Designing an antibody Fv against an archaeal thioredoxin-like protein

The target is a thioredoxin-like fold domain-containing protein from Archaea.

Target sequence: MGDIVEHTIILFQIPGCCALTRGLANRNYSKILKKICKDAGIAFNDVDPMTVQDILMKLVQEQRPDVWQKVEQNGLSVIMDSFPVVVMDGKIISLGKFNEDDIRKQIFSVAK

Starting Fv, numbered sequentially along each chain: VH: QITLKESGPTLVKPTQTLTLTCTVSGFSLSKYAVHWIRQPPGKALEWLGVIWSSGLKNYNAAFMSRLTITKDNSKNQVVLTMNNMDPVDTATYYCARAEAFRFTFQYWGQGTLVTVSS VL: DIQMTQSPSSLSASVGDRVTITCKASQDTFGFIAWYQQKPGKAPKLLIYDGSNRATGVPDRFSGSGYGTDFTFTISSLQPEDIATYFCQQYYRRPLTFGQGTKLEIK

Structure prediction before any mutation:
């Protein structure tokens, strides 16, 4: 019987409404991340980006000014091309490329 | 209260340079971008460009060769300059502020009609 | 550039009618579509953003929907004060682009 670790992981992804392949990819990312969080004993939240978009944009502006500069130049397509985004305790740990091994390493670094 | 107001000449001759000033109130140009948008009579709106809070600029490629946008944060002014005006540039010119990151325009100036004719 | 093609170009309807206007984007905009109302001699007024969300103070009779490249704007029960030109805007990619507008008249 182990204690649950008080950390929060949030996955931001494009809703899969318009293409079957996007819906399948979204479920796969969620499945991978849920397993990692379960293994690490960390809470996982899967949120609709349209309900918390302001929060994600603020985090990108603050933590990834290099990406935000591209948003200013090219538009919101830059953010949409960077999904899924993973945030741990208010810190962006994945943006632009979903790397399971890197994400697992970062999540386990704060487990206990 | 957020306001924007365009000012400048209403009649310009072909080949001349147009200069329009957008005066803003109720928000800081150091925190918000201002866009220029025009509407030829009876036609679609055309996005001209933006000046960001940082001073970075983006122009619509169709106008880029003759368009300059500048600002003075302390005067609350954004200035549009468009060279080599032509009768097809006759339009109502608006300055507008978008909502944060959505780039939808909730705040518009009243617009100023600029007629280009000899 | 993303082209916004709007139809119809003009429309005549009676008070109480359901009015439907469409926009087609030349490429996927991921729902970053706005709809505006513009009365003669006035600046545009934002009605709908992010495809389906009403801006503050906009009556419930105005709605938006759509997916991919096809977007619909609806007035559920036309009122006399709704005489205006309506147009869409995409804000997914620069340059920002607008539909050519639909002029709405009351019979």
């Amino acid at each position: 019987m182990g204690d649950i670790v008080e950390h929060t992981i949030i996955l931001f992804q494009i809703p899969g409404c318009c293409a079957l392949t996007r819906g399948l990819a979204n479920r796969n990312y969620s499945k991978i991340l849920k397993k990692i969080c379960k293994d690490a004993g960390i809470a996982f939240n899967d949120v609709d980006p349209m309900t918390v978009q302001d929060i994600l944009m603020k985090l990108v502006q603050e933590q990834r000014p290099d990406v935000w500069q591209k948003v200013e130049q090219n538009g919101l397509s830059v953010i949409m091309d960077s999904f899924p985004v993973v945030v741990m305790d208010g810190k962006i740990i994945s943006l632009g490329k979903f790397n399971e091994d890197d994400i697992r390493k970062q999540i386990f670094s704060v487990a206990k | 209260q957020i306001t924007l107001k365009e000012s400048g000449p209403t009649l310009v001759k072909p080949t001349q340079t147009l200069t329009l000033t957008c005066t803003v109130s109720g928000f800081s140009l150091s925190k918000y971008a201002v866009h220029w948008i025009r509407q030829p009579p009876g036609k679609a709106l055309e996005w001209l460009g933006v000046i960001w809070s940082s001073g970075l600029k983006n122009y619509n490629a169709a106008f880029m060769s003759r368009l300059t946008i500048t600002k003075d944060n302390s005067k609350n002014q954004v200035v549009l300059t468009m060279n080599n005006m032509d009768p097809v540039d006759t339009a109502t010119y608006y300055c507008a502020r978008a909502e944060a990151f959505r780039f939808t325009f909730q705040y518009w100036g009243q617009g100023t009609l600029v007629t280009v004719s000899s | 550039d993303i082209q916004m093609t709007q139809s119809p170009s003009s429309l005549s309807a009676s008070v109480g009618d359901r009015v439907t206007i469409t926009c087609k984007a030349s490429q996927d905009t991921f729902g970053f579509i706005a709809w505006y109302q513009q009365k003669p001699g006035k600046a545009p007024k934002l009605l709908i953003y992010d495809g389906s969300n009403r801006a503050t103070g906009v009556p419930d009779r105005f709605s938006g929907s759509g997916y991919g490249t096809d977007f619909t704007f609806t007035i559920s029960s036309l009122q006399p004060e709704d005489i205006a030109t309506y147009f869409c805007q995409q804000y997914y990619r620069r340059p920002l682009t607008f539909g050519q507008g639909t002029k709405l008249e009351i019979k």

All structures and binding effects here are predicted by computation rather than measured in a laboratory.

Problem 1. The starting Fv is the first template. This step changes F to D at heavy-chain position 101, which rests against target M57. What is the verdict?

Solution. Predicted to be detrimental, so the template stays. No reliable pose emerges. Aspartate probably suits the oily methionine poorly and may repel nearby target D54.

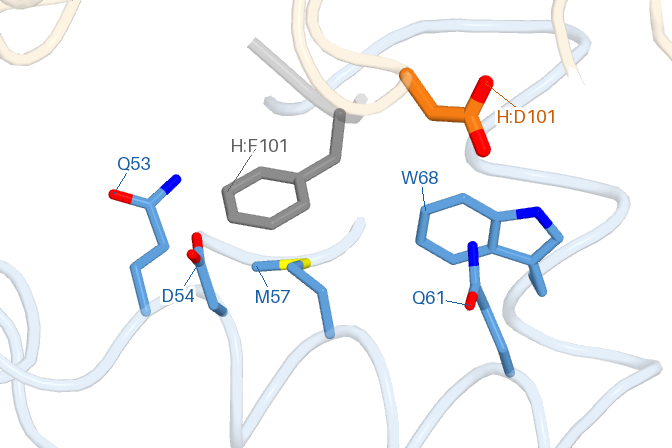
Heavy-chain F to D at 101, overlaid on the earlier pose near target D54 and M57, with the old side chain gray, the new orange and target residues blue. Dashes in these pictures mark polar contacts in a single prediction; only those that persist from model to model count as bonds in the text.

Problem 2. Light-chain R94 lies against target N74 and G75, with a backbone hydrogen bond to N74. Does R to I here strengthen binding?

Solution. Yes, predicted binding strengthens, and this becomes the template. Isoleucine keeps those contacts, suggesting that the charge is unnecessary. Hydrogen bonds appear from heavy-chain W52 and N58 to target E72's backbone, and from light-chain R93 to target S77, while heavy-chain F103 leaves target L76.

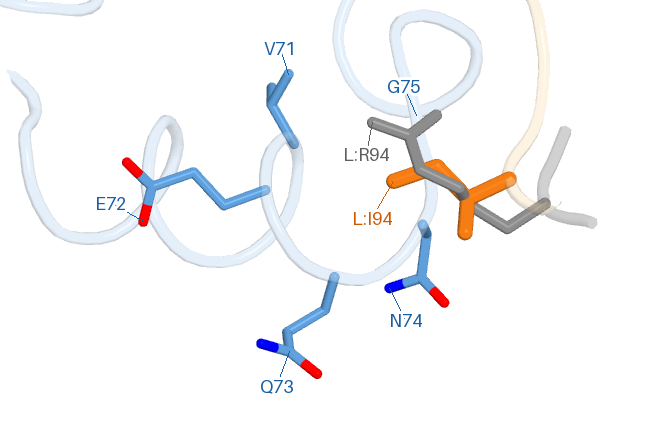
Light-chain R to I at 94, beside target N74 and G75.

Problem 3. Evaluate F to G at heavy-chain position 101, which touches target M57 and K58, with R to G at light-chain position 93, which hydrogen-bonds to target S77.

Solution. The pair probably underperforms the template by far and is dropped. It has no dependable pose. Glycine removes both side chains and may loosen both loops.

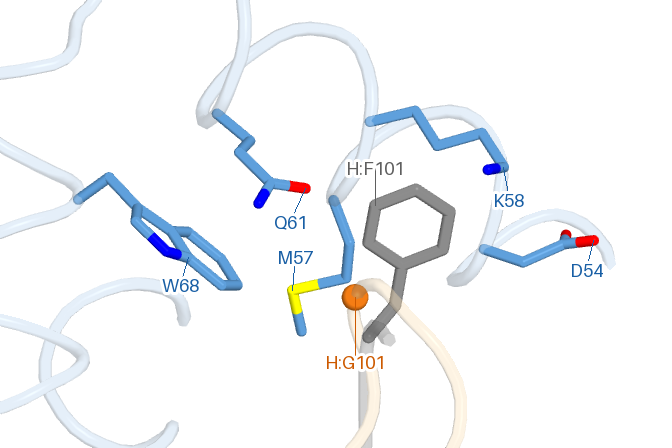
Heavy-chain F to G at 101, near target M57 and K58.

Problem 4. Heavy-chain W52 contacts target E72, and light-chain I94 contacts target N74 and G75. What is the verdict on W to K at 52 with I to H at 94?

Solution. Neutral in prediction, so the template stands. Both new residues keep those neighbors and reach target Q73, but hydrogen bonds to target E72 and S77 disappear. Gains and losses may cancel.

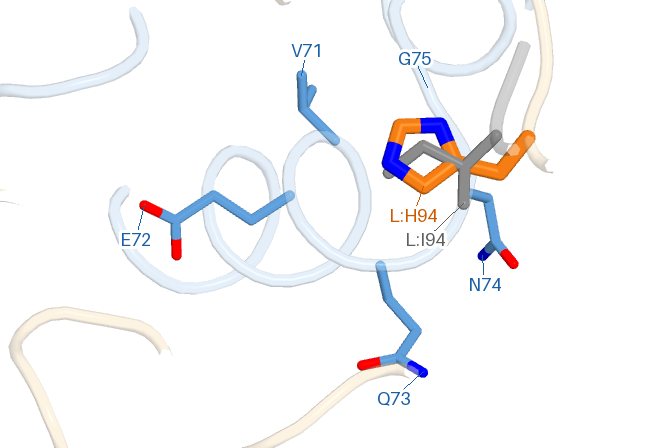
Light-chain I to H at 94, beside target Q73, N74 and G75.

Problem 5. Heavy-chain S54 has no steady contact, while light-chain Y92 sits against target L76, S77 and M80. Does S to T at 54 with Y to F at 92 tighten the hold?

Solution. No, predicted binding is far weaker, and neither change is kept. No trustworthy pose remains. The earlier contacts do not explain this, since Y92 hydrogen-bonds through its backbone.

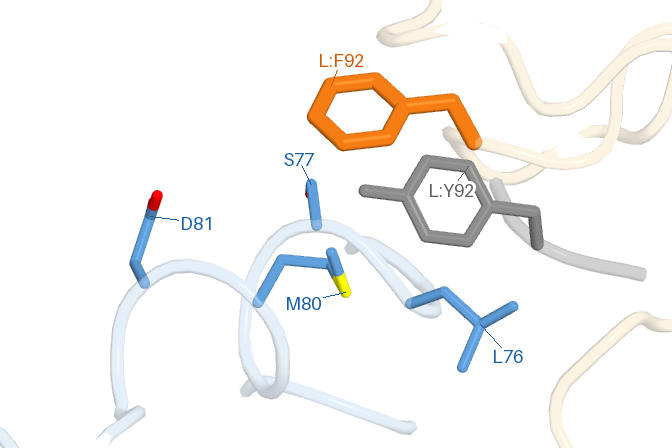
Light-chain Y to F at 92, near target L76, S77 and M80.

Problem 6. Evaluate F to Q at heavy-chain position 101, against target M57 and K58, with D to L at light-chain position 50, near the like-charged target D54.

Solution. This probably underperforms the template, which stays. Glutamine keeps the packing and hydrogen-bonds to target Q61, and leucine meets target M50 and Q53. These favorable-looking contacts leave the decline unexplained.

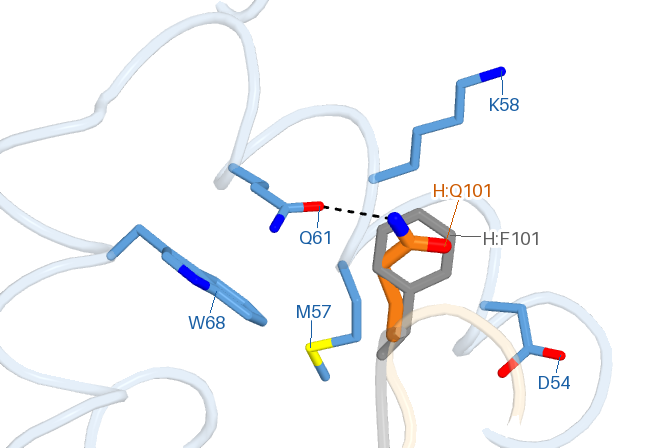
Heavy-chain F to Q at 101, near target M57, K58 and Q61.

Problem 7. Heavy-chain F101 touches target M57 and K58, and heavy-chain F103 touches target V71. What is the verdict on F to Y at 101 with F to M at 103?

Solution. Predicted to be severely detrimental, and discarded. The Fv cannot be placed reliably. Either the added hydroxyl or the lost ring could disturb the loop's fit.

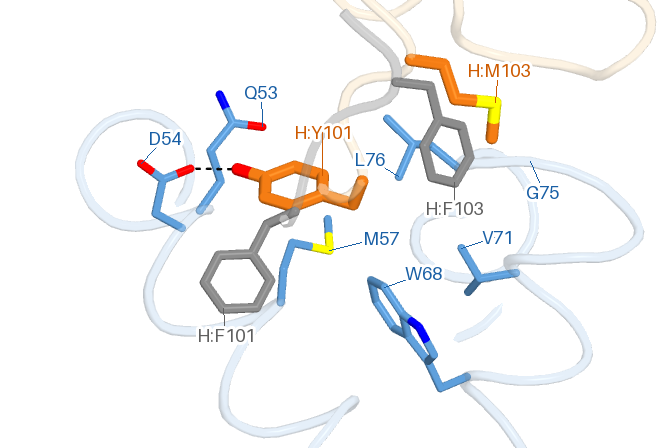
Heavy-chain F to Y at 101 and F to M at 103, near target M57 and V71.

Problem 8. This step changes heavy-chain F to M at 101 and R to A at 102, plus light-chain Y to D at 91 and I to V at 94. The old residues contact target M57 and K58, D54, L76, and N74 and G75, respectively. Does binding strengthen?

Solution. No, it is predicted to weaken greatly, and the template remains. No convincing pose is found. Removing the salt bridge to target D54 and putting a charge beside target L76 are both plausible causes.

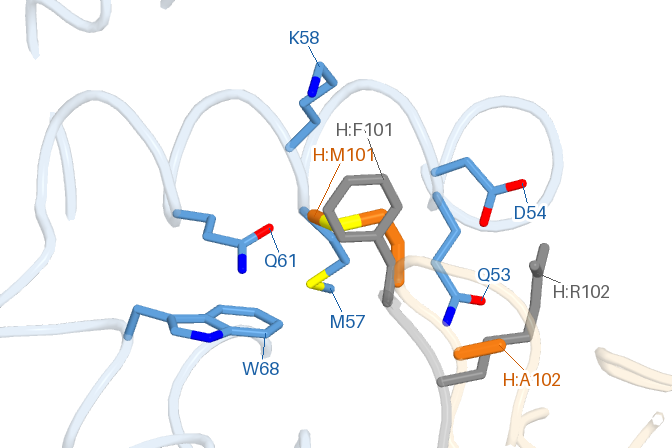
Heavy-chain F to M at 101 and R to A at 102, near target D54 and M57.

Problem 9. Evaluate heavy-chain A to L at 100 and F to V at 101, with light-chain Y to L at 91 and I to T at 94. A100 only grazes target Q61 and W68, and the others contact target M57 and K58, L76, and N74 and G75.

Solution. The set probably falls far below the template and is rejected. Its pose is uncertain. Crowding at 100 or losing the aromatic rings might be responsible.

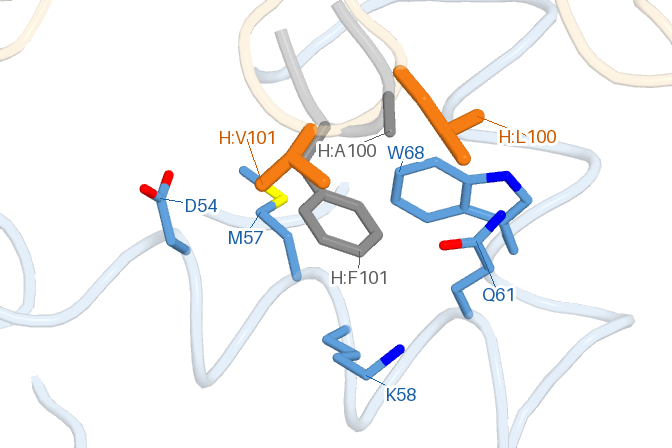
Heavy-chain A to L at 100 and F to V at 101, near target M57, Q61 and W68.

Problem 10. Heavy-chain L56 touches target Q69, and heavy-chain F101 touches target M57 and K58. What is the verdict on L to R at 56 with F to R at 101?

Solution. Predicted to be beneficial, and both enter the template. The arginines keep those contacts and R101 extends to target Q61 and W68, though heavy-chain W52 loses its hydrogen bond. Long, positive side chains may suit the surroundings of target D54 and E72, but neither change is tested alone.

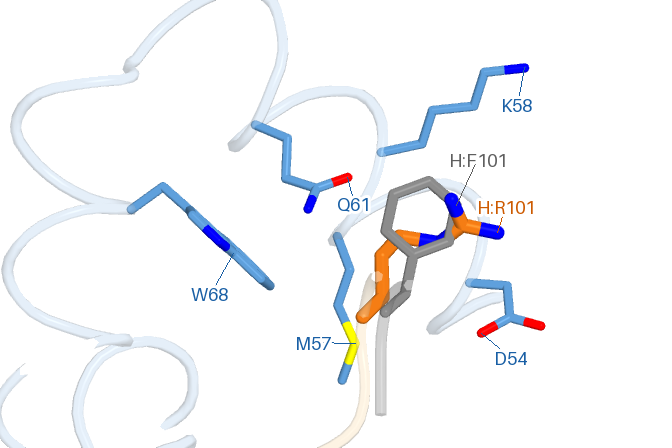
Heavy-chain F to R at 101, near target D54, M57, Q61 and W68.

Problem 11. Heavy-chain K31 makes no lasting target contact. Does K to E here strengthen the hold?

Solution. No, predicted binding stays roughly where it is, as does the template. Glutamate also lacks a steady partner, which probably makes the charge reversal unimportant.

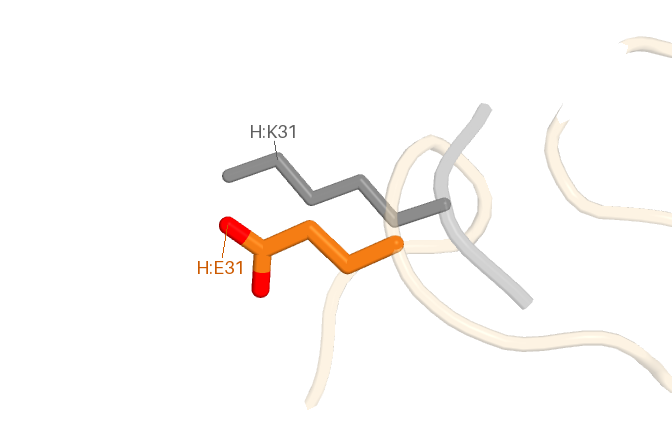
Heavy-chain K to E at 31, with no target residue close enough to draw.

Problem 12. Evaluate F to L at heavy-chain position 103, which lies against target V71 and G75.

Solution. It probably underperforms the template, so phenylalanine stays. Leucine loses those contacts, apparently lacking the ring's reach. A new hydrogen bond from heavy-chain R56 to target Q69 does not compensate.

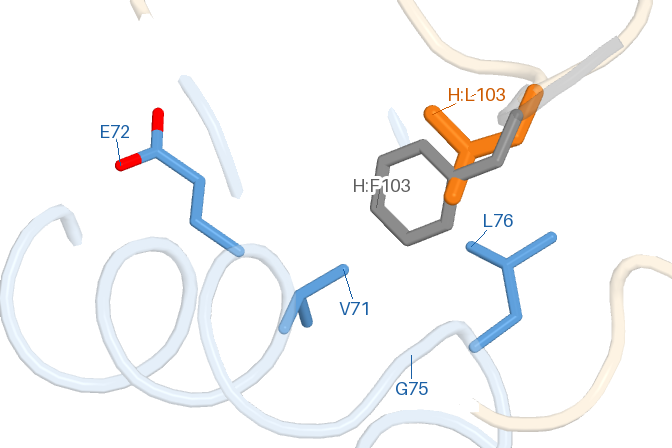
Heavy-chain F to L at 103, near target V71 and G75.

Problem 13. Heavy-chain R102 forms a salt bridge with target D54, and light-chain F30 covers target I14 and M80. What is the verdict on R to Y at 102 with F to K at 30?

Solution. Detrimental in prediction, and not retained. Tyrosine meets target M57, Q61 and W68, while heavy-chain R101 loses much of its packing. Lysine sits near the positive target R22. The lost bridge, lost packing and repulsion could all contribute.

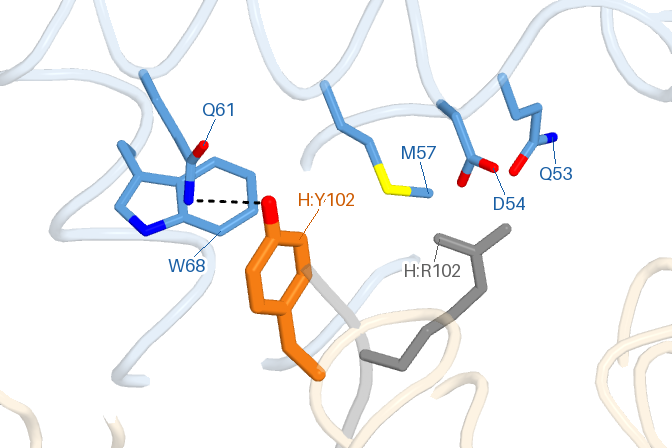
Heavy-chain R to Y at 102, near target D54, M57, Q61 and W68.

Problem 14. This step changes heavy-chain N to T at 58, plus light-chain G to L at 31, Y to L at 92 and R to K at 93. N58 hydrogen-bonds to the target backbone at E72 and Q73, G31 lacks steady contact, Y92 touches target L76, S77 and M80, and R93 touches S77. Does binding strengthen?

Solution. Yes, predicted binding improves, and all four join the template. Heavy-chain T58 and the K57 backbone hydrogen-bond to target Q73. Light-chain L31 reaches target M50, while positions 92 and 93 keep their contacts. Added polar and nonpolar contacts may share the credit.

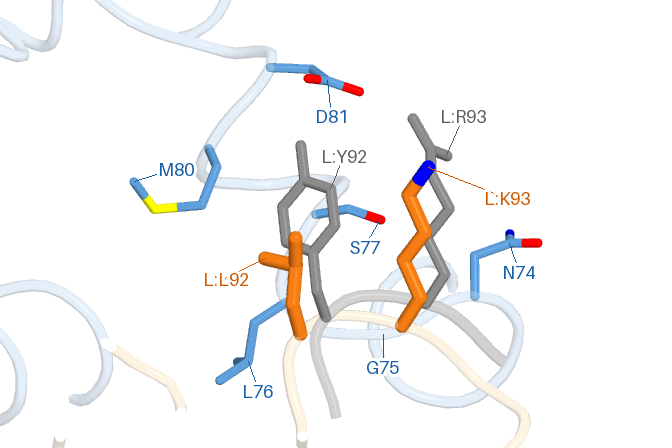
Light-chain Y to L at 92 and R to K at 93, beside target L76, S77 and M80.

Problem 15. Evaluate light-chain F to I at 32 and I to Y at 94. F32 nestles among target M50, M57, L76 and M80, and I94 meets target N74 and G75.

Solution. The pair probably underperforms the template and is set aside. I32 only brushes target L76 and M80. Y94 trades the backbone bond with target N74 for bonds to V71 and E72, and heavy-chain bonds to target Q73 vanish. Either change could be costly.

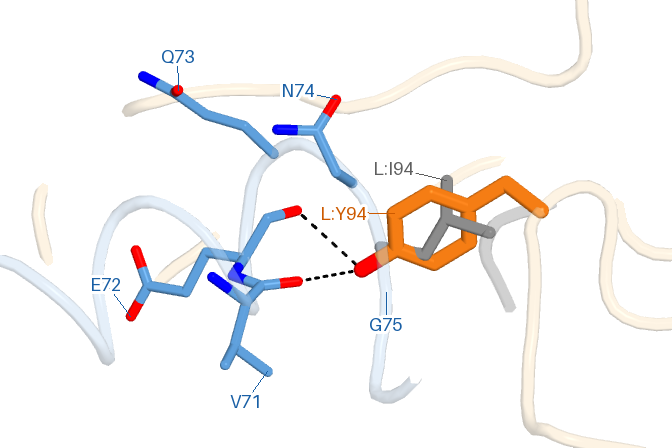
Light-chain I to Y at 94, beside target V71 through G75.

Problem 16. What is the verdict on F to Y at light-chain position 30, against target I14 and M80?

Solution. Predicted to be neutral, leaving the template unchanged. Tyrosine keeps both contacts, suggesting that the ring does the work.

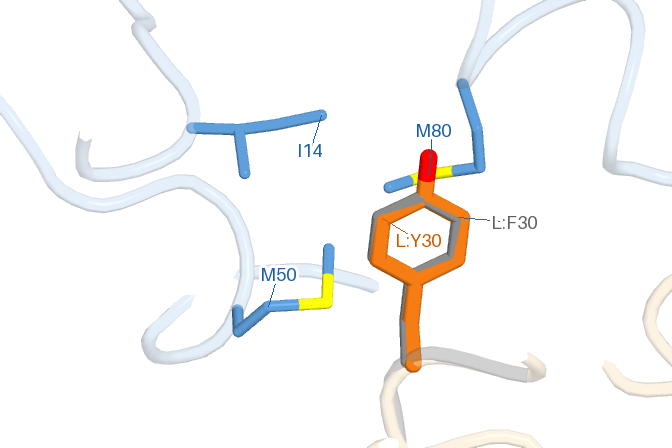
Light-chain F to Y at 30, near target I14 and M80.

Problem 17. Heavy-chain R101 now forms a salt bridge with target D54 and touches M57, K58, Q61 and W68. Light-chain L92 touches target L76, S77 and M80. Does R to W at 101 with L to V at 92 strengthen binding?

Solution. No, predicted binding is about level, so the template holds. Tryptophan hydrogen-bonds to target D54 and trades K58 and Q61 for Q53 and L76. Valine packs less but keeps the backbone bonds, which may limit the cost.

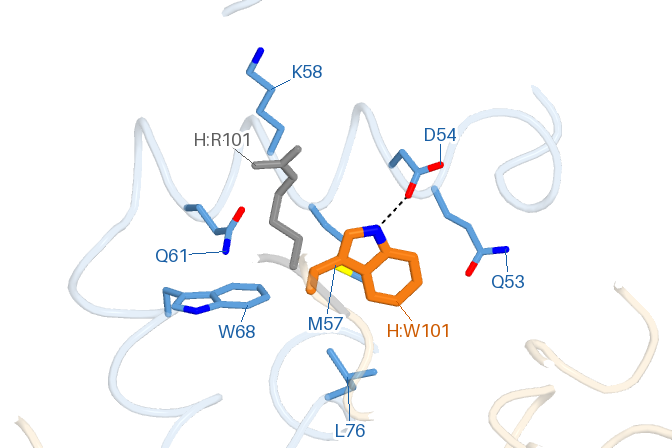
Heavy-chain R to W at 101, near target D54, M57 and L76.

Problem 18. Evaluate the same R to W at heavy-chain position 101, beside target D54 and M57, now with S to T at heavy-chain position 53, which lacks steady contact.

Solution. It probably matches the template and is not adopted. Threonine gains no partner, while tryptophan again hydrogen-bonds to target D54 and covers M57 and W68. It appears to be a comparable alternative to arginine.

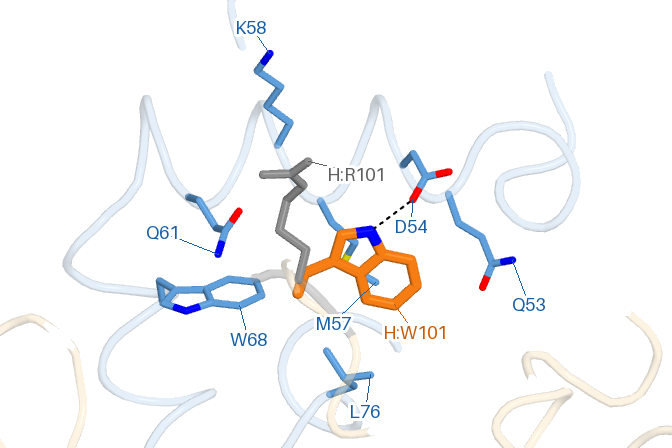
Heavy-chain R to W at 101, near target Q53, D54 and W68.

The best design comes from step 14. It is predicted to bind far better than the start, with moderate confidence in its modelled interface.

Final Fv: VH: QITLKESGPTLVKPTQTLTLTCTVSGFSLSKYAVHWIRQPPGKALEWLGVIWSSGRKTYNAAFMSRLTITKDNSKNQVVLTMNNMDPVDTATYYCARAEARRFTFQYWGQGTLVTVSS VL: DIQMTQSPSSLSASVGDRVTITCKASQDTFLFIAWYQQKPGKAPKLLIYDGSNRATGVPDRFSGSGYGTDFTFTISSLQPEDIATYFCQQYLKIPLTFGQGTKLEIK

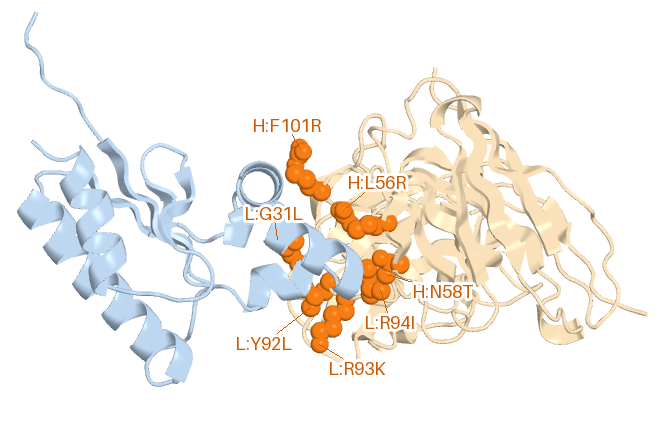
The final complex, with the target pale blue, the binder pale orange and side chains that differ from the start as orange spheres.

The predictions favor large side chains that combine packing with a polar partner for target D54: arginine or tryptophan at heavy-chain 101, alongside arginine at 102. They favor nonpolar cover for target I14, M50, M57, V71, L76 and M80, supplied by rings at heavy-chain 103 and light-chain 30 and 32, and by leucines at light-chain 31 and 92.

Along target E72 to S77, the favored design uses heavy-chain R56 and T58 for polar contacts, and light-chain 92 and 94 for backbone hydrogen bonds, with isoleucine preferred to arginine at 94. The predictions argue against aspartate at heavy-chain 101 and leucine at 103. Combined changes also suggest avoiding glycine at contact positions, removal of the heavy-chain R102 salt bridge, and charges at light-chain 30 or 91.